The starting design was a helical minibinder of 91 residues, set against a DUF1569 domain-containing protein from Bacteroidota.

Target sequence: MKNNLATLLDQLENHIPYSESTNFLVSQSTVGWQIEHSLLTINGIITAIQNSNPKEYSWQFSFMKWIILATKKIPRGKAKAPKVVVPKEGITIADLEQHLTKARDAIKVLEFVSKNHFFKHPYFGNLKKKQTILFLEIHTQHHLKIIQDIVSNTN

Starting binder: MPGHMSDEEIERKLRRVERALAEARRNAGDPDLADEYYDKAALYAAELMVALVDTPEDRREAARLLERMKTMSPYEALQAMLDFLLEKRNQ

This is the structural model for those sequences.
């Protein structure tokens, strides 16, 4: 993955002006929905990993985890997002900007979380810090590509 | 082409799974280090699953294996996966 989270947040920010854009051939959601979902995921996961207890970590095999980490790709439209990362209706541009600022602060704080902290993903199992950062990059890039497809296919 | 892995790459990754499992076992007294070797084995095993599991029958066999692995220790689960991959390599 060439882009780190900070760069990906900059790219999400560049698409905020297009927040109401749609293209139902690409996705049933707006650009704003995609941005908010990405930010909820980043902010929520960083909070969870900060609050984790490294002593509770247990290794378990998860095929989907390793496939996503190896391929750097998430299939489009195949899984429902957990409810906590589904955007609420009525998200405004101001909300997106506020949540983006929060995400920028969160990734700076993440640098100081020790390597053995982990995030327990409901589908992929336990991800240590390095794996969590890689997952967030993959996930954000996935939604950024959807955003770009919505905007570039306005014909 | 995505998903195409040469016979040489398959052999290299199988060896890496084997070595990682051996290292995890040698380091069983250091759980953090053993977990790192389990991570390495799992990564290469997942890549090999994509390369070697082609037919619907293979996918059904793989699904049954993954279900059984839920009740195994990390070492036992990855050894079972390695055995499955060696069998598929020979087909």
């Amino acid at each position: 993955m060439k882009n780190n989270l900070a760069t990906l947040l900059d790219q999400l920010e560049n698409h905020i002006p297009y927040s109401e854009s749609t293209n139902f051939l690409v996705s049933q959601s707006t650009v704003g929905w995609q941005i908010e979902h990405s930010l909820l995921t980043i902010n929520g996961i960083i909070t969870a990993i900060q609050n984790s207890n490294p002593k509770e970590y247990s290794w378990q095999f998860s095929f989907m985890k390793w496939i996503i980490l190896a391929t750097k790709k998430i299939p489009r439209g195949k899984a429902k997002a957990p409810k906590v990362v589904v955007p609420k209706e009525g998200i405004t541009i101001a909300d997106l900007e506020q949540h983006l600022t929060k995400a920028r602060d969160a990734i700076k704080v993440l640098e100081f979380v020790s390597k053995n902290h982990f995030f327990k993903h409901p589908y992929f199992g336990n991800l240590k810090k390095k794996q969590t950062i890689l997952f967030l990059e993959i996930h954000t890039q996935h939604h950024l590509k959807i955003i770009q497809d919505i905007v570039s296919n306005t014909n | 082409m995505p998903g195409h892995m040469s016979d040489e790459e398959i052999e290299r990754k199988l060896r890496r799974v084997e070595r990682a499992l051996a290292e995890a076992r040698r380091n069983a007294g250091d759980p953090d280090l053993a977990d790192e070797y389990y991570d390495k084995a799992a990564l290469y095993a997942a890549e090999l699953m994509v390369a070697l599991v082609d037919t619907p029958e293979d996918r059904r066999e793989a699904a049954r294996l993954l279900e059984r692995m839920k009740t195994m220790s990390p070492y036992e689960a990855l050894q079972a996966m390695l055995d499955f991959l060696l069998e598929k390599r020979n087909q």

The binder's second helix lay along a greasy patch formed by the target's Trp59, Phe61, Phe63, Trp66, Ile67 and Ala70, while its third and fourth helices helped cover the aromatic rings. Binder Asp39 hydrogen-bonded to target Trp59 and Gln131. All structures and outcomes here were computed, not measured, with each effect inferred by comparing predicted interfaces.

The first step combined Tyr38→Gln and Glu47→Gln in the binder's second helix, where the old residues rested on target Trp59 and Ala70, respectively. Predicted affinity was essentially unchanged, and the starting design remained the current lead. Gln38 still met Trp59, Gln47 only grazed Ala70, and binder Asp35 gained a salt bridge to target Lys128. An aromatic ring seemed dispensable at position 38, at least in this pairing.

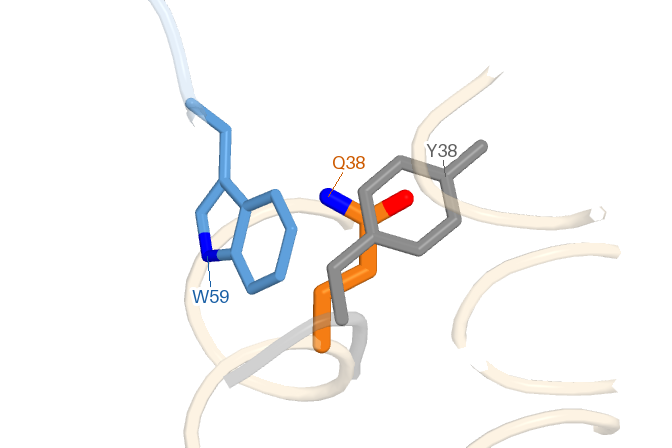
Tyr38→Gln beside target Trp59, with the old side chain gray, the new one orange and target residues blue. Here and below, any dashes link polar atoms that lie close in one sampled model; some don't hold up in repeat predictions, and the text doesn't count them.

Met49→Leu altered a second-helix residue lying against target Phe63. Judged against the current lead, it made no real difference to modelled binding and was dropped. Leucine kept the contact, so either hydrophobic side chain apparently served.

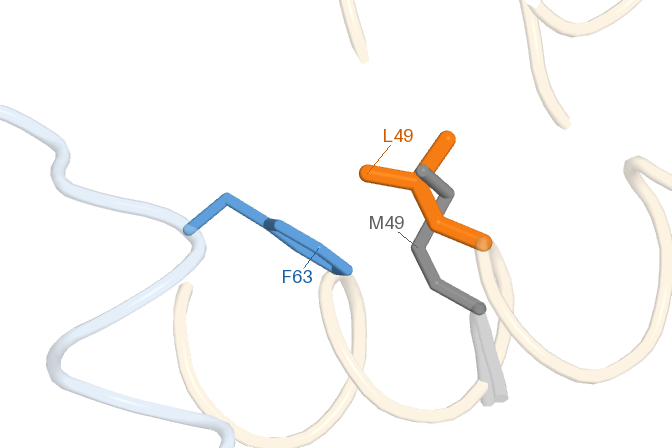
Met49→Leu with target Phe63.

Next, Glu47→Gln, at the contact with target Ala70, was paired with Asp30→Asn, in a binder loop with no lasting target contact. The prediction was a better binder, and it became the current lead. Asn30 stayed clear of the target and Gln47 only brushed Ala70. Both substitutions removed a negative charge, but the contacts did not explain the gain, and neither was tested alone.

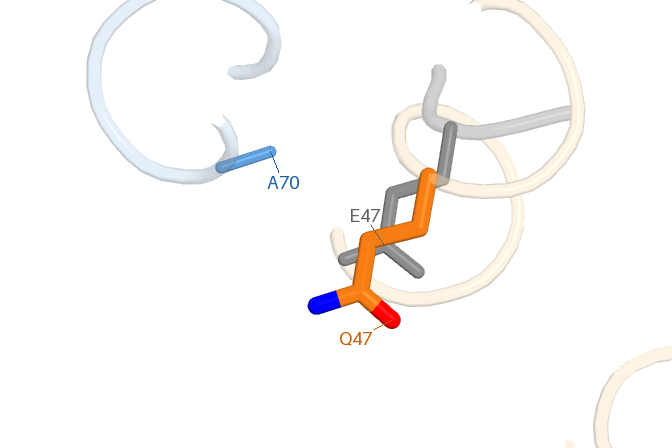
Glu47→Gln with target Ala70.

Pro2→Leu changed the binder's N-terminal loop, which had no stable hold on the target, while Met81→Tyr changed a fourth-helix contact with target Phe61. Relative to the current lead, the pair seemed to leave predicted complex formation unaffected and was not kept. Leu2 reached target Ala70 and Thr71, and Tyr81 stayed on Phe61, but binder Ala42 lost touch with that ring. The gain and loss may have cancelled.

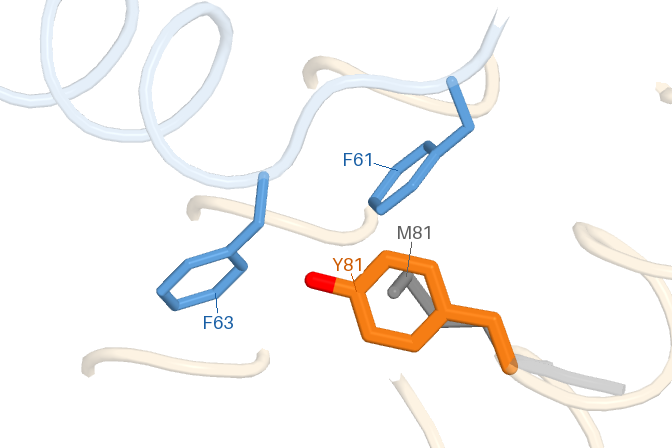
Met81→Tyr with target Phe61 and Phe63.

Asp35→Gln and Leu66→Tyr followed, replacing a second-helix contact with target Trp59 and a third-helix contact with target Phe63. This form was predicted to grip the target less tightly and was discarded. Gln35 touched target Tyr57 and Trp59 and hydrogen-bonded to Lys128, while Tyr66 remained on Phe63. The bulkier tyrosine may have fitted poorly, though the contacts showed no obvious fault.

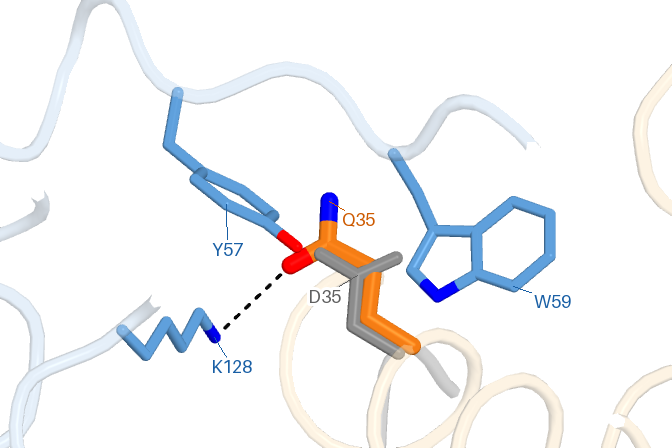
Asp35→Gln with target Tyr57, Trp59 and Lys128.

Met81→Tyr then came alone, again at the contact with target Phe61. Computed affinity stayed about level, and the current lead stood. Tyr81 held on to Phe61 and binder Ala42 again lost it, while binder Ala46 picked up target Ile67. The ring seemed to rearrange the packing without improving it.

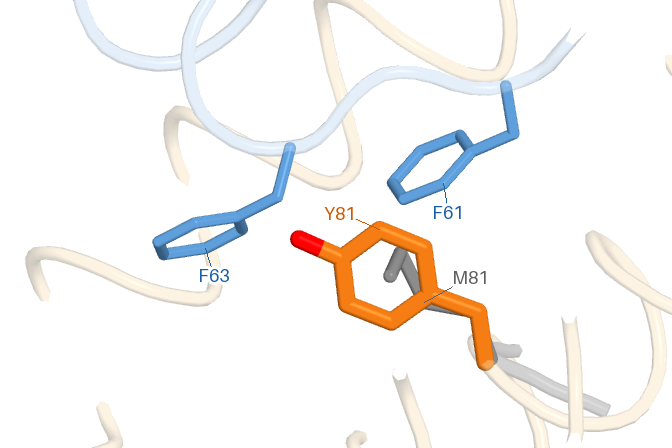
Met81→Tyr, made alone, with target Phe61 and Phe63.

Leu66→Asn put a small polar side chain where binder leucine had met target Phe63. Against the current lead, it conferred no clear change in predicted binding and was set aside. Asn66 still touched Phe63, and binder Met69 and Met81 now reached it too, perhaps making up for the lost hydrophobic surface.

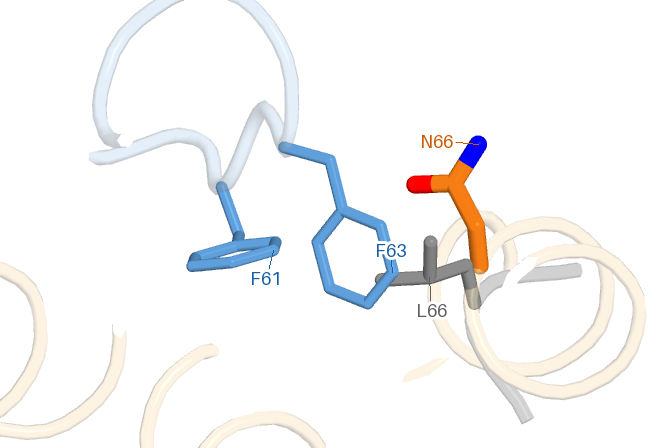
Leu66→Asn with target Phe61 and Phe63.

The next step joined Glu36→Lys, Ala46→Gly and Leu66→Val. Binder Glu36 had formed a salt bridge with target Lys115, Ala46 had sat on target Trp66, and Leu66 on target Phe63. The model gave a worse binder, which was not adopted. Lys36 put a positive charge near Lys115, Gly46 only skimmed target Trp66, Ile67 and Ala70, and Val66 kept Phe63. Charge repulsion and the loss of a helix-favoring, space-filling methyl group were both plausible causes.

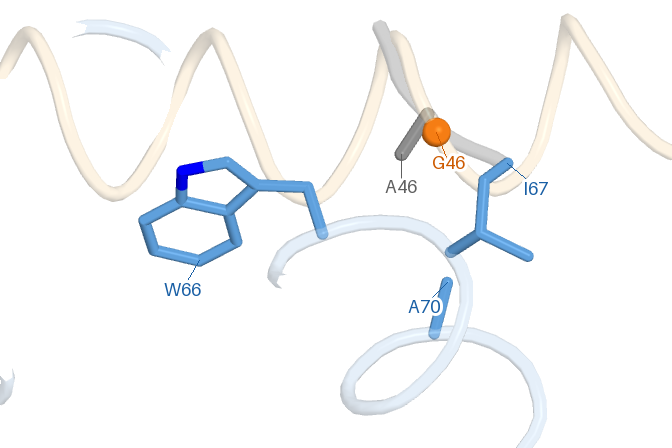
Ala46→Gly with target Trp66, Ile67 and Ala70.

Ala42→Lys, Val50→Tyr and Leu66→Phe each enlarged a binder side chain. Ala42 had nestled among target Trp59, Phe61 and Trp66, Val50 had lightly touched Ile67 and Thr71, and Leu66 had met Phe63. Relative to the current lead, the trio seemed to strongly disfavor predicted complex formation and was rejected. The model could not place this binder with confidence, so its contacts were unknown. A long, charged lysine among three aromatic rings was a likely problem, although either new ring could also have crowded the interface.

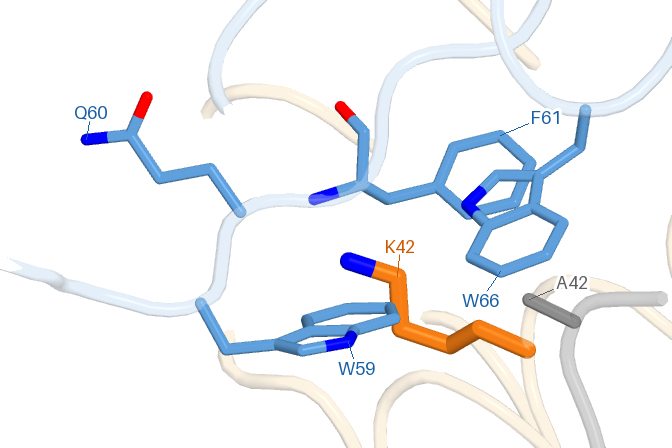
Ala42→Lys, with the variant laid onto the earlier design's pose, beside target Trp59, Gln60, Phe61 and Trp66.

Asp35→Asn removed the charge from a binder residue lying on target Trp59. This form was expected to grip about as tightly and was not retained. Asn35 touched target Tyr57 as well as Trp59, suggesting that neither the charge nor the added contact mattered much.

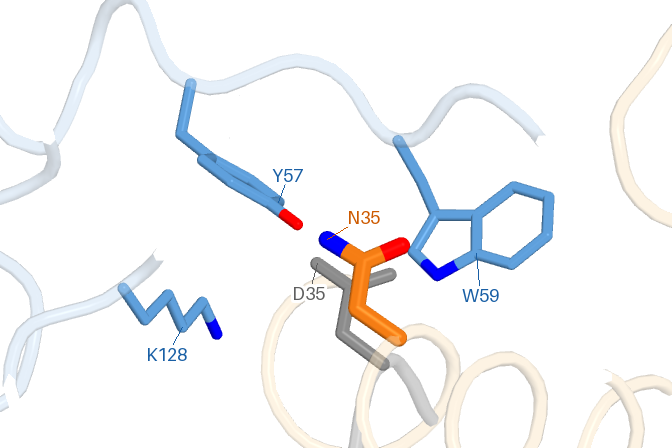
Asp35→Asn with target Tyr57, Trp59 and Lys128.

Glu36→Asp shortened the binder's salt-bridge partner for target Lys115. Predicted affinity held steady, leaving the current lead in place. Asp36 paired with target Lys128 instead, so one lysine appeared as good a partner as the other.

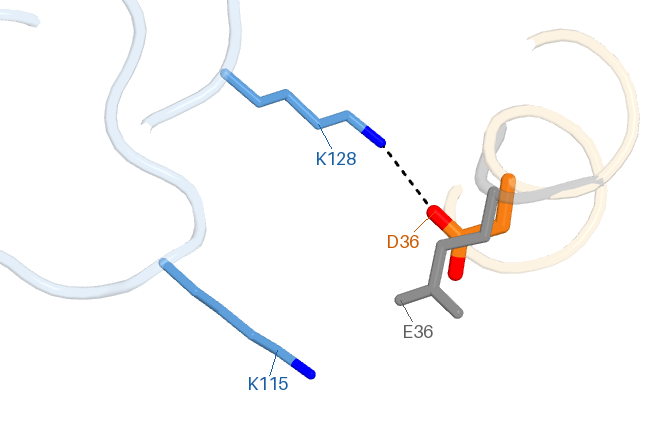
Glu36→Asp with target Lys115 and Lys128.

Met49→Ala, Met81→Tyr and Arg89→Tyr came together. The binder's two methionines had touched target Phe63 and Phe61, respectively, while Arg89, in the fourth helix, had no regular partner on the target. Judged against the current lead, modelled binding was much the same, and none was kept. Ala49 nearly lost Phe63, but Tyr81 shifted onto it and binder Ala46 gained target Ile67, possibly compensating. Tyr89 made no lasting contact.

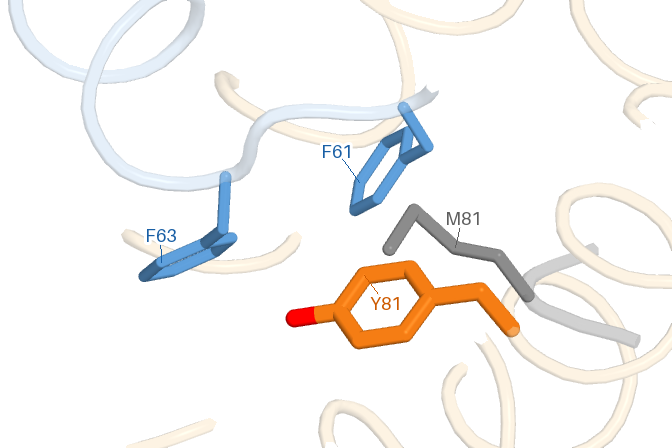
Met81→Tyr with target Phe61 and Phe63.

Met1→Ser, Arg16→Ala and Thr71→Ala altered the binder's N-terminus, first helix and third helix, all at positions without persistent target contact. The result was a better predicted binder, and all three passed into the current lead. The new residues also stayed off the target, leaving the gain unexplained by contacts. An indirect effect on the binder's fold was possible.

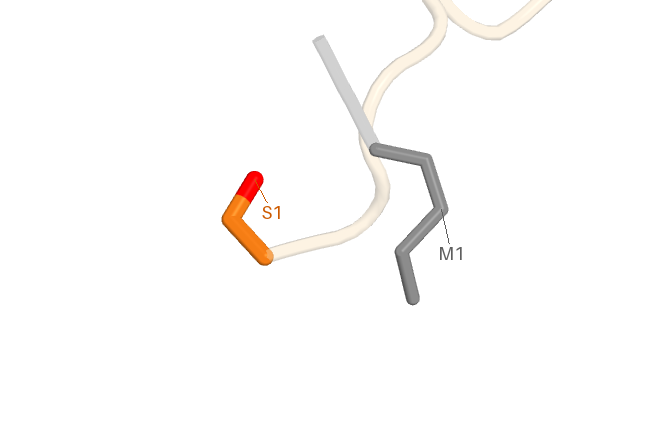
Met1→Ser, with the old binder laid onto the new pose and no target residue near enough to draw.

Tyr38→Glu, Gln47→Leu and Lys88→Leu were tried next. Binder Tyr38 had leaned on target Trp59, Gln47 had grazed Ala70, and Lys88, in the fourth helix, had no settled contact. The set was predicted to sharply disfavor complex formation, so the current lead stayed. Leu47 settled on Ala70 and Leu88 remained free, but Glu38 hardly reached Trp59. Elsewhere, binder Asp35 traded Trp59 for Lys128, Ala46 moved from Trp66 to Phe63, and Val50 replaced Leu66 on Phe63. Since glutamine had been tolerated at position 38, the new charge and weakened tryptophan packing were suspects, though neither was isolated.

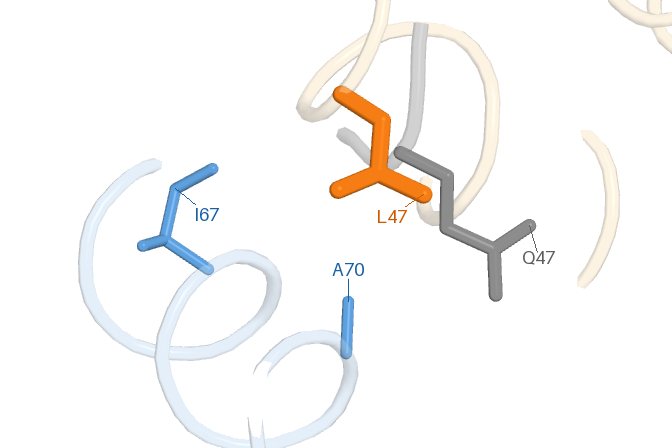
Gln47→Leu with target Ile67 and Ala70.

Ala62→Leu enlarged a residue in the binder's third helix that had no consistent contact with the target. This form was predicted to grip more tightly and became the current lead. Leu62 reached target Phe63, probably adding hydrophobic burial where alanine had been too short.

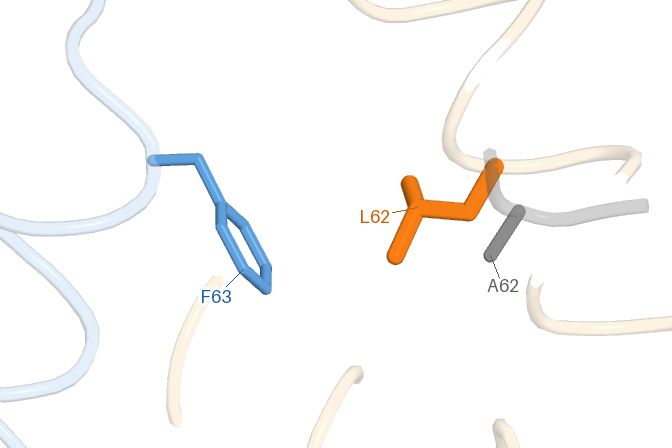
Ala62→Leu with target Phe63.

That design was the best overall, with a confidently modelled interface and far better predicted binding than the start. It carried Met1→Ser, Arg16→Ala, Asp30→Asn, Glu47→Gln, Ala62→Leu and Thr71→Ala.

Final binder: SPGHMSDEEIERKLRAVERALAEARRNAGNPDLADEYYDKAALYAAQLMVALVDTPEDRRELARLLERMKAMSPYEALQAMLDFLLEKRNQ

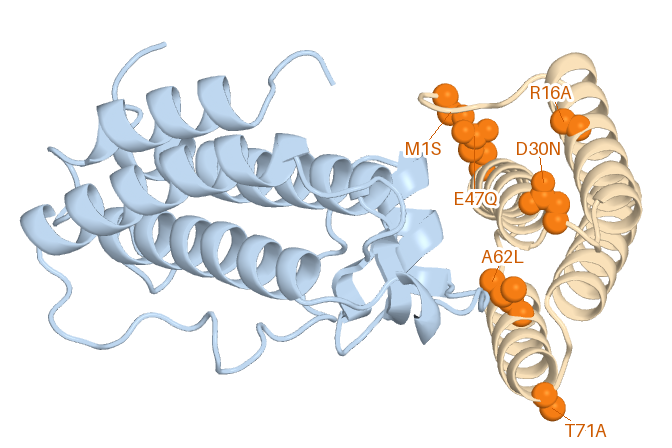
The final complex, with the target pale blue, the binder pale orange and side chains that differ from the start as orange spheres.

For this target, the predictions favored close, mostly hydrophobic cover for its aromatic patch. On the binder, that meant small alanines at 42 and 46, with Leu43, against target Trp66 and its neighbors. Binder Tyr38, Pro74 and Leu78 covered target Trp59, while Met69, Leu78 and Met81 covered Phe61. Binder Met49, Leu62 and Leu66 surrounded target Phe63, and leucine at 62 was the only substitution shown to help on its own. Among the polar residues, binder Asp39 kept its hydrogen bonds but was never varied, position 36 accepted either acid near the target's lysines, and 35 accepted aspartate or asparagine.

The predictions argued against designs with lysine at binder position 36 or 42, glycine at 46, glutamate at 38, or aromatic rings at 50 or 66, though each was seen only alongside other substitutions.